The starting design was a nanobody modelled against monothiol glutaredoxin-S2, a protein from plants of the Pentapetalae.

Target sequence: MEKVMRLATEKGVVIFTKSSCCLCYAVNILFQEIGVFPVVHEIDKDPEGKEMEKAITKLGCNAPVPAVFIGGRLVGSTNEVMSLHLSGSLVPLLRPYRI

Starting nanobody: QVQLVESGGGMVQPGGSLRLSCAASGFTSETLFMSWVRRAPGKGPEWVSDIEYRTDDPYYADSVKGRFTISRDNAKNTLYLQMNSLKPEDTALYYCVKLEIDSFRISESWGQGTQVTVSS

The two are predicted to dock like this:
Amino acid sequence: MEKVMRLATEKGVVIFTKSSCCLCYAVNILFQEIGVFPVVHEIDKDPEGKEMEKAITKLGCNAPVPAVFIGGRLVGSTNEVMSLHLSGSLVPLLRPYRI
Amino acid sequence: QVQLVESGGGMVQPGGSLRLSCAASGFTSETLFMSWVRRAPGKGPEWVSDIEYRTDDPYYADSVKGRFTISRDNAKNTLYLQMNSLKPEDTALYYCVKLEIDSFRISESWGQGTQVTVSS
Repeated sequence: MEKVMRLATEKGVVIFTKSSCCLCYAVNILFQEIGVFPVVHEIDKDPEGKEMEKAITKLGCNAPVPAVFIGGRLVGSTNEVMSLHLSGSLVPLLRPYRI
Repeated sequence: QVQLVESGGGMVQPGGSLRLSCAASGFTSETLFMSWVRRAPGKGPEWVSDIEYRTDDPYYADSVKGRFTISRDNAKNTLYLQMNSLKPEDTALYYCVKLEIDSFRISESWGQGTQVTVSS
């Protein structure tokens, strides 16, 4: 829990991923098209990856990857991000972090 | 749970004006922004305007800049959209949307919508 929250709050937009995750790549590309470059943490390459996965699930992301944090707050996984995008809420939410 | 109720829609001729209201009630968390989103017949949602609650800064889609003005009244928990110089392409169901922080999560609430019809 502590590591996930520390990493999620150090930068404005953070995605926890696994290296083989196609949906994780797609979400990152969507953010880049909006003009945001997330910090990506590959949990399958982290020695604490299993504990990080448990923490992500405990926060309510049961996918559990991609796990998307904006402004230190959990948005969710692919479905939640896409729902925000379709409603037009994703761009305003990312506005402080656009380059 | 937050409840959002839109009002102020109606029929108007091109060039006319309408003012939409959105009354928020119920339990609320910290608000990040509130938005107006519209859905034209046979189309998906289109973001129109939002206001960031921390800064009170308004933002507009290019298609409505200079014609629409978003505002809010915190004492009344009400969001407004002043729509001037209305065009037929503004015809849509207009929704009020509220984005909130709840503990460690972001959540989104929608109203039922108010119809705006611009026709000659």

With each chain numbered sequentially, not by an antibody scheme, the binder's CDR3 lay along the target strand bearing Arg73 and Leu74 and reached the helical residues Leu84, Ser87 and Ser89. CDR1 rested on target Ser89, Pro92 and Leu93, acidic side chains of CDR2 paired with target Arg95, and framework tryptophans covered target Ser87 and Gly88. All structures and outcomes here came from computation, and none from experiment. Each variant carried a binder edit and was compared with the reference, the best design up to that point.

The edit p.Phe104His changed a CDR3 residue that leaned on target Leu59 and shared a backbone hydrogen bond with target Leu74. Predicted affinity was about the same, and the reference stood. Histidine kept both contacts, suggesting that a smaller, more polar ring could serve here.

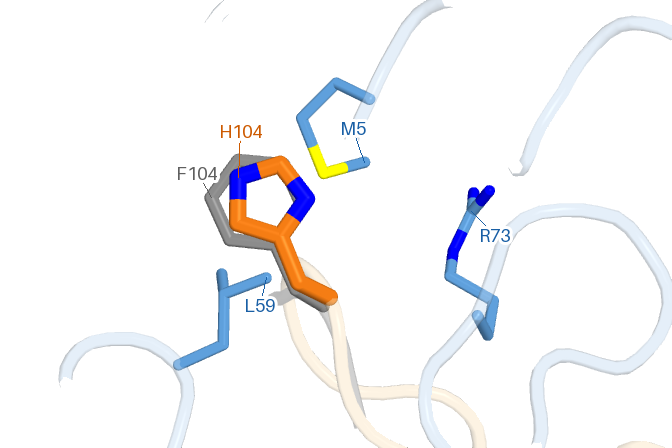
The p.Phe104His site, with the old side chain in gray, the new one in orange, and target Met5, Leu59 and Arg73 in blue. These views use one predicted model apiece and draw its polar contacts as dashes; the text counts only contacts that most of the models share.

At the base of CDR3, p.Val97His replaced a valine that only grazed target Ser89. The variant was a far poorer predicted binder and was set aside. It could not be placed reliably on the target, perhaps because a bulky polar ring did not fit the valine's space.

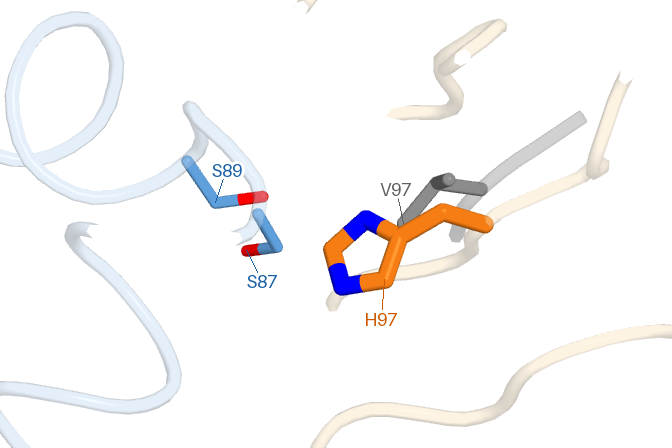
The edit p.Val97His beside target Ser87 and Ser89.

In CDR2, p.Glu52Trp exchanged a salt-bridge partner of target Arg95 for a large aromatic residue. Predicted binding hardly moved, and the edit was not kept. Tryptophan lay against target Pro96 instead, so either the new packing offset the lost ion pair or neither contributed much.

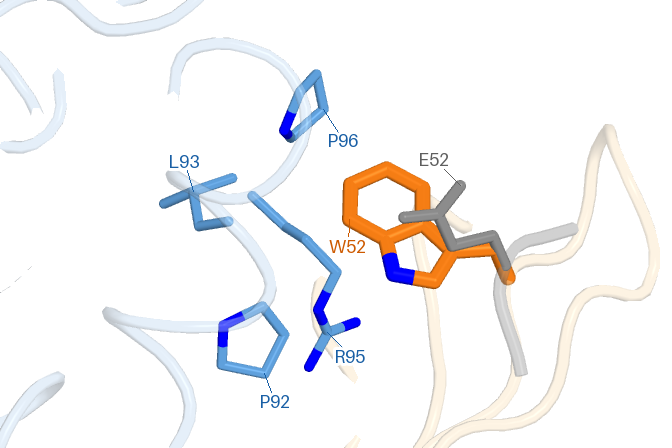
The edit p.Glu52Trp with target Pro92, Leu93, Arg95 and Pro96.

The CDR3 edit p.Ile101Gln replaced an isoleucine resting against target Arg73. Predicted affinity rose, and this variant became the reference. Glutamine rested on the same arginine, so the contacts alone did not explain the gain. A polar amide may have been a more suitable neighbour for the charged side chain than a hydrocarbon.

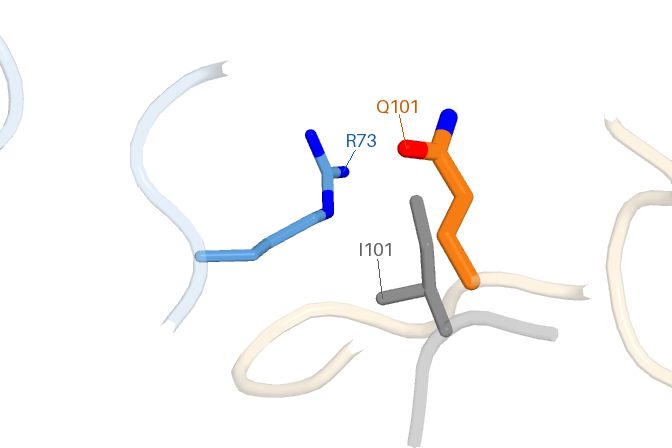
The edit p.Ile101Gln next to target Arg73.

In CDR1, p.Leu32Asp put an acid in place of a leucine that brushed target Leu93. It was predicted to weaken binding greatly, and leucine stayed. No dependable model of the complex emerged. Since the old contact was so light, leucine may have mattered mainly by supporting the shape of its own loop.

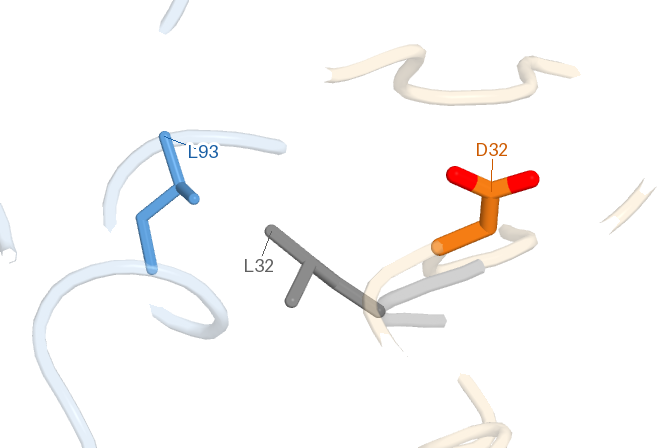
The edit p.Leu32Asp near target Leu93.

With p.Glu108Gly, glycine replaced a CDR3 residue that lay on target Leu84 and hydrogen-bonded to target Ser87 and Ser89. Predicted affinity fell sharply, and the edit was dropped. The binder's position became uncertain. Glycine could supply neither the packing nor the side-chain hydrogen bonds, and may also have loosened the loop.

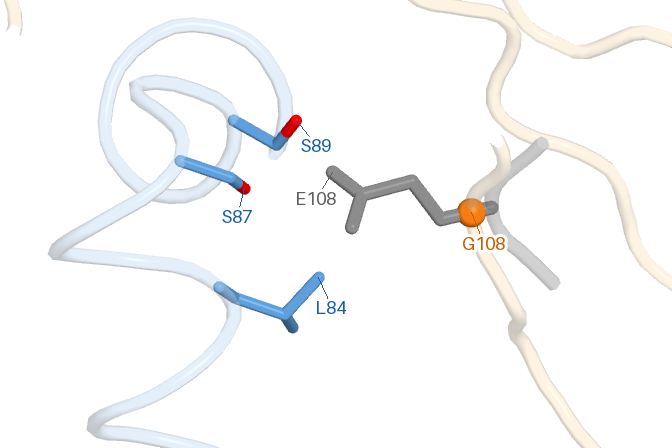
The edit p.Glu108Gly with target Leu84, Ser87 and Ser89.

The edit p.Ile106Met altered a CDR3 residue nestled among target Arg73, Val75 and Leu93. This gave a poorer predicted binder, so isoleucine remained. Methionine touched target Ile70, Arg73 and Leu93 and made a backbone hydrogen bond with target Leu74, but no longer met Val75. Its flexible, unbranched chain probably fitted the patch less snugly.

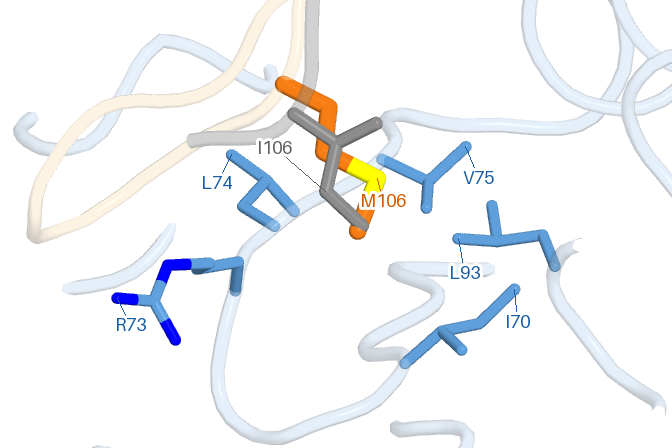
The edit p.Ile106Met among target Ile70, Arg73, Leu74, Val75 and Leu93.

In p.Glu108Leu, a hydrophobic residue replaced the glutamate that contacted target Leu84, Ser87 and Ser89. Predicted affinity fell, and the reference was unchanged. Leucine still touched Leu84 but offered the serines no hydrogen bonds. The loss was smaller than with glycine, suggesting that the glutamate's carbon stem and polar tip both contributed.

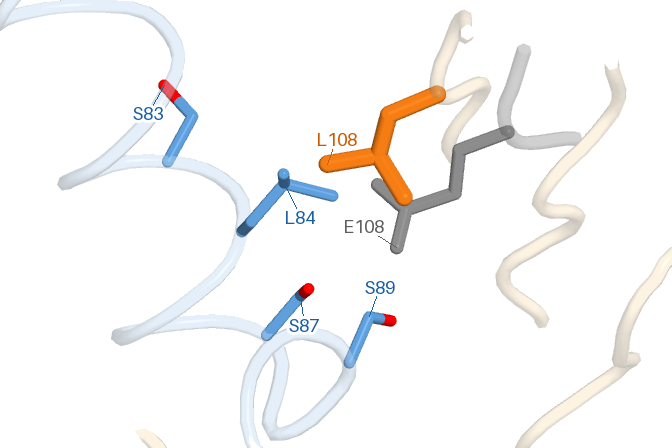
The edit p.Glu108Leu facing target Ser83, Leu84, Ser87 and Ser89.

The edit p.Val97Gly removed the side chain that lightly touched target Ser89. It was predicted to weaken binding and was not adopted. Glycine made no consistent contact with the target. Together with the histidine result, this suggested that valine filled a limited space supporting the base of CDR3.

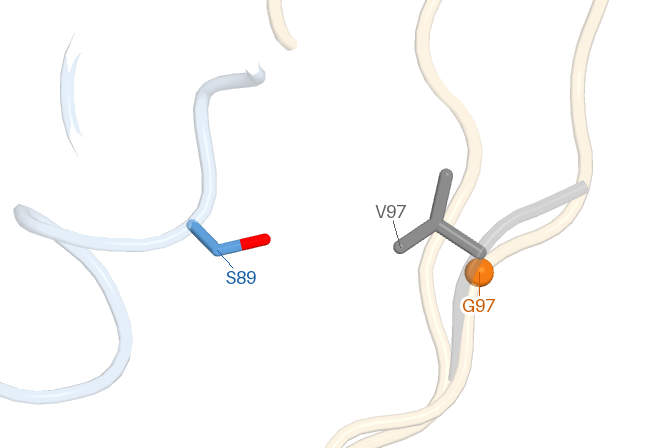
The edit p.Val97Gly near target Ser89.

In CDR2, p.Asp50Ile replaced an aspartate that sat against target Pro92 and formed a salt bridge with target Arg95. The result was a much poorer predicted binder, and aspartate was retained. The model gave no trustworthy placement. Loss of the charge, or a branched hydrophobic group crowding this polar spot, could have been responsible.

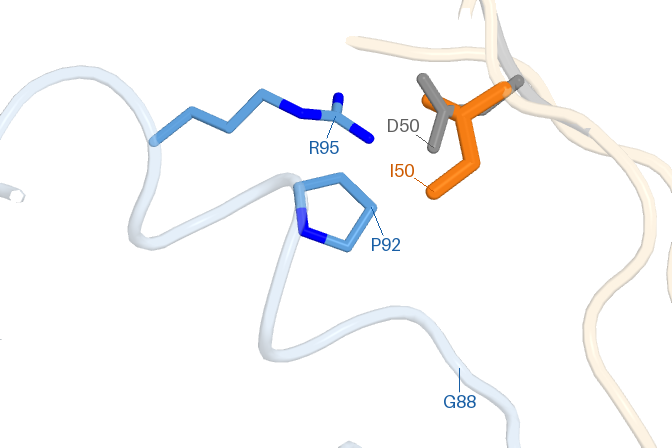
The p.Asp50Ile variant laid onto the earlier design's pose, with target Gly88, Pro92 and Arg95.

Also in CDR2, p.Tyr59Arg changed a tyrosine that lay against target Arg95. The edit was predicted to strengthen binding and joined Gln101 in the reference. Arginine hydrogen-bonded to the backbone of target Gly88, despite sitting near the like charge of Arg95. Packing appeared between binder Trp47 and target Ser87, binder Leu99 and target Leu84, and binder Glu108 and target Ser83. Meanwhile, binder Asp50 and Glu52 lost their salt bridges to Arg95, and Glu108 lost its hydrogen bond to target Ser89. The new seating apparently outweighed these losses, which also cast doubt on the salt bridge as the whole explanation for p.Asp50Ile.

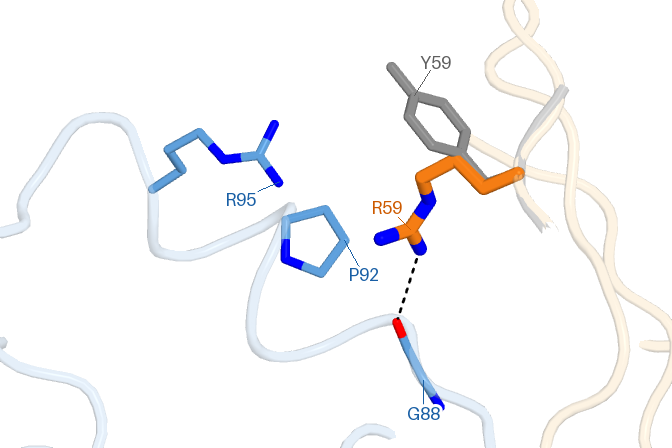
The edit p.Tyr59Arg, with the old binder laid onto the new pose beside target Gly88, Pro92 and Arg95.

The CDR1 edit p.Ser35Arg replaced a serine in marginal contact with target Ser87 and Ser89. Predicted affinity fell steeply, and serine stayed. The complex could not be modelled with confidence, possibly because a long, charged side chain found no room between the proteins.

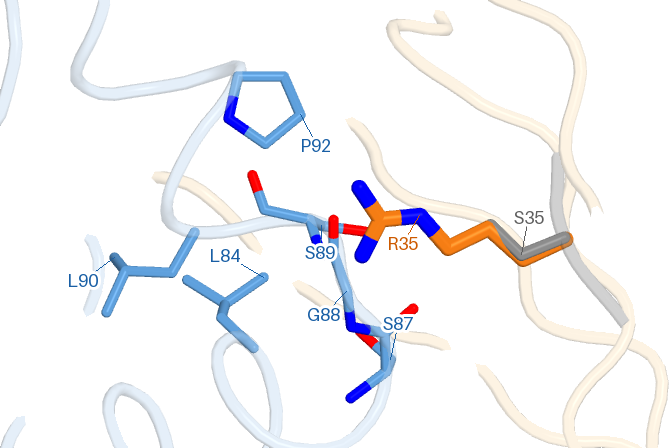
The p.Ser35Arg variant laid onto the earlier design's pose, near target Leu84, Ser87, Gly88 and Ser89.

Nearby, p.Phe33Leu exchanged a CDR1 ring resting on target Pro92 for a smaller aliphatic group. This was a better predicted binder and became the reference. Leucine met target Ser89 instead, while binder Trp110 gained contact with target Ser87 and binder Leu99 parted from target Leu84. The reduced bulk may have let the nanobody settle more comfortably against the serines.

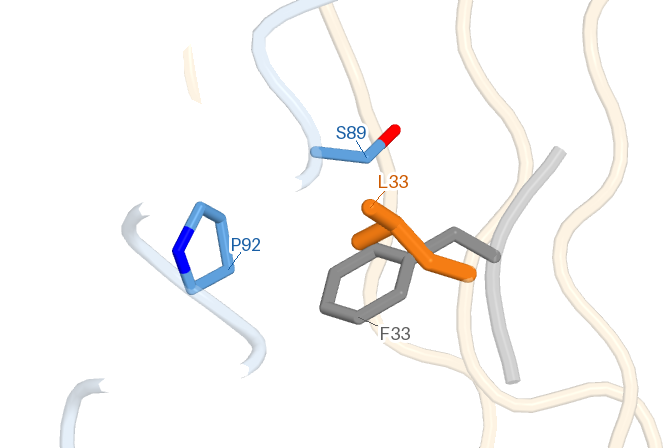
The edit p.Phe33Leu with target Ser89 and Pro92.

The edit p.Glu108Asp shortened a side chain that by then hydrogen-bonded to target Ser83 and Ser87 and lay against target Ser83 and Leu84. It was predicted to weaken binding severely and was discarded. No reliable binding arrangement was found, although the charge was preserved. Alongside the glycine and leucine results, this implied a need for both reach and hydrogen bonding.

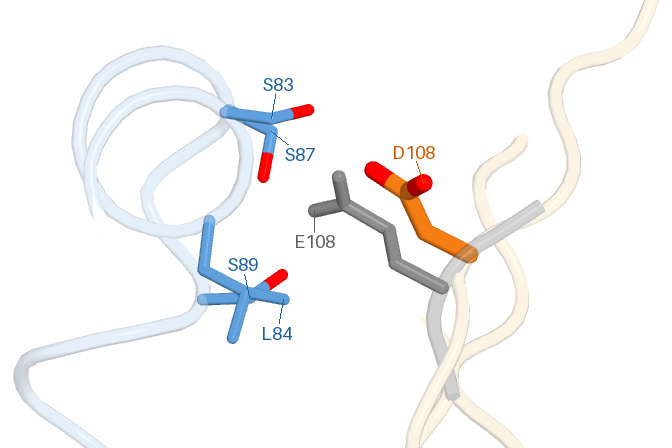
The edit p.Glu108Asp beside target Ser83, Leu84, Ser87 and Ser89.

With p.Ile106Leu, an isomer replaced the residue that touched target Arg73, Val75 and Leu93 and paired its backbone with target Leu74. Predicted affinity fell a long way, and isoleucine was kept. Leucine made all the same contacts, which left the loss unexplained. Like methionine, it lacked isoleucine's branch next to the backbone, a feature that favors extended strands and may have mattered here.

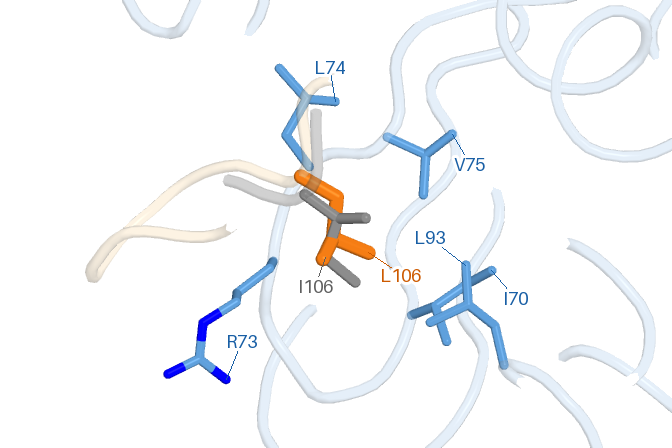
The edit p.Ile106Leu among target Ile70, Arg73, Leu74, Val75 and Leu93.

The edit p.Gln101Glu put an acid in place of the amide that now both touched and hydrogen-bonded to target Arg73. Predicted binding was essentially unchanged, so glutamine remained. Glutamate kept the packing and formed a salt bridge, whose attraction may have been offset by the cost of drawing a charge away from water.

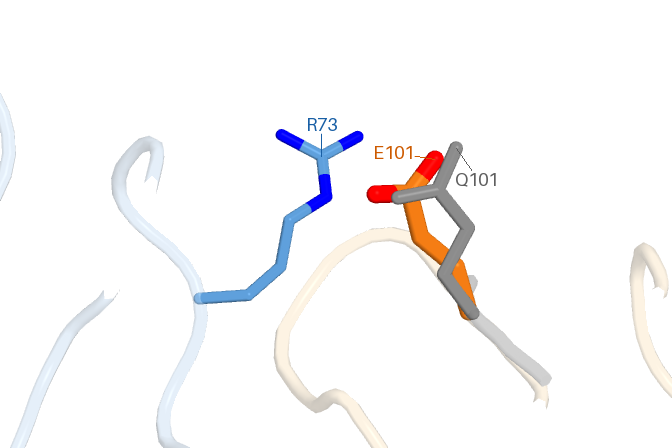
The edit p.Gln101Glu next to target Arg73.

The best design overall combined p.Phe33Leu, p.Tyr59Arg and p.Ile101Gln. It was a far better predicted binder than the start, and its interface was modelled with confidence.

Final nanobody: QVQLVESGGGMVQPGGSLRLSCAASGFTSETLLMSWVRRAPGKGPEWVSDIEYRTDDPRYADSVKGRFTISRDNAKNTLYLQMNSLKPEDTALYYCVKLEQDSFRISESWGQGTQVTVSS

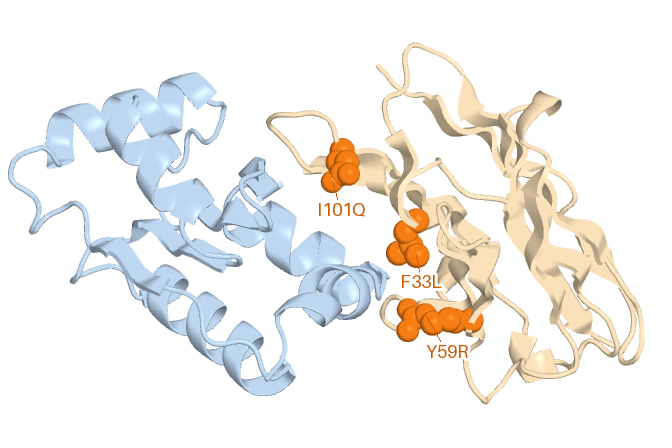
The whole final complex, with the target in pale blue, the binder in pale orange, and the side chains that differ from the start as orange spheres.

The predictions favored a binder that gripped this target through CDR3. Binder residues 104 and 106 paired their backbones with target Leu74, and position 106 was best filled by isoleucine, seated among target Arg73, Val75 and Leu93. Position 108 called for glutamate, long enough to cover target Leu84 and hydrogen-bond to the neighbouring serines. Position 101 suited glutamine or glutamate facing target Arg73. Elsewhere on the binder, leucine was preferred to phenylalanine at 33 and arginine to tyrosine at 59, while framework Val37, Pro45, Trp47 and Trp110, never varied, covered the target surface around Leu86 to Gly88.

The binder tolerated tryptophan at 52 and histidine at 104, and salt bridges alone were a poor guide to predicted affinity. The predictions argued against bulky polar residues at binder positions 35 and 97, glycine at 97 or 108, and aspartate at 32 or isoleucine at 50. They also disfavored even conservative replacements of Ile106 and Glu108, where exact shape and length appeared to count.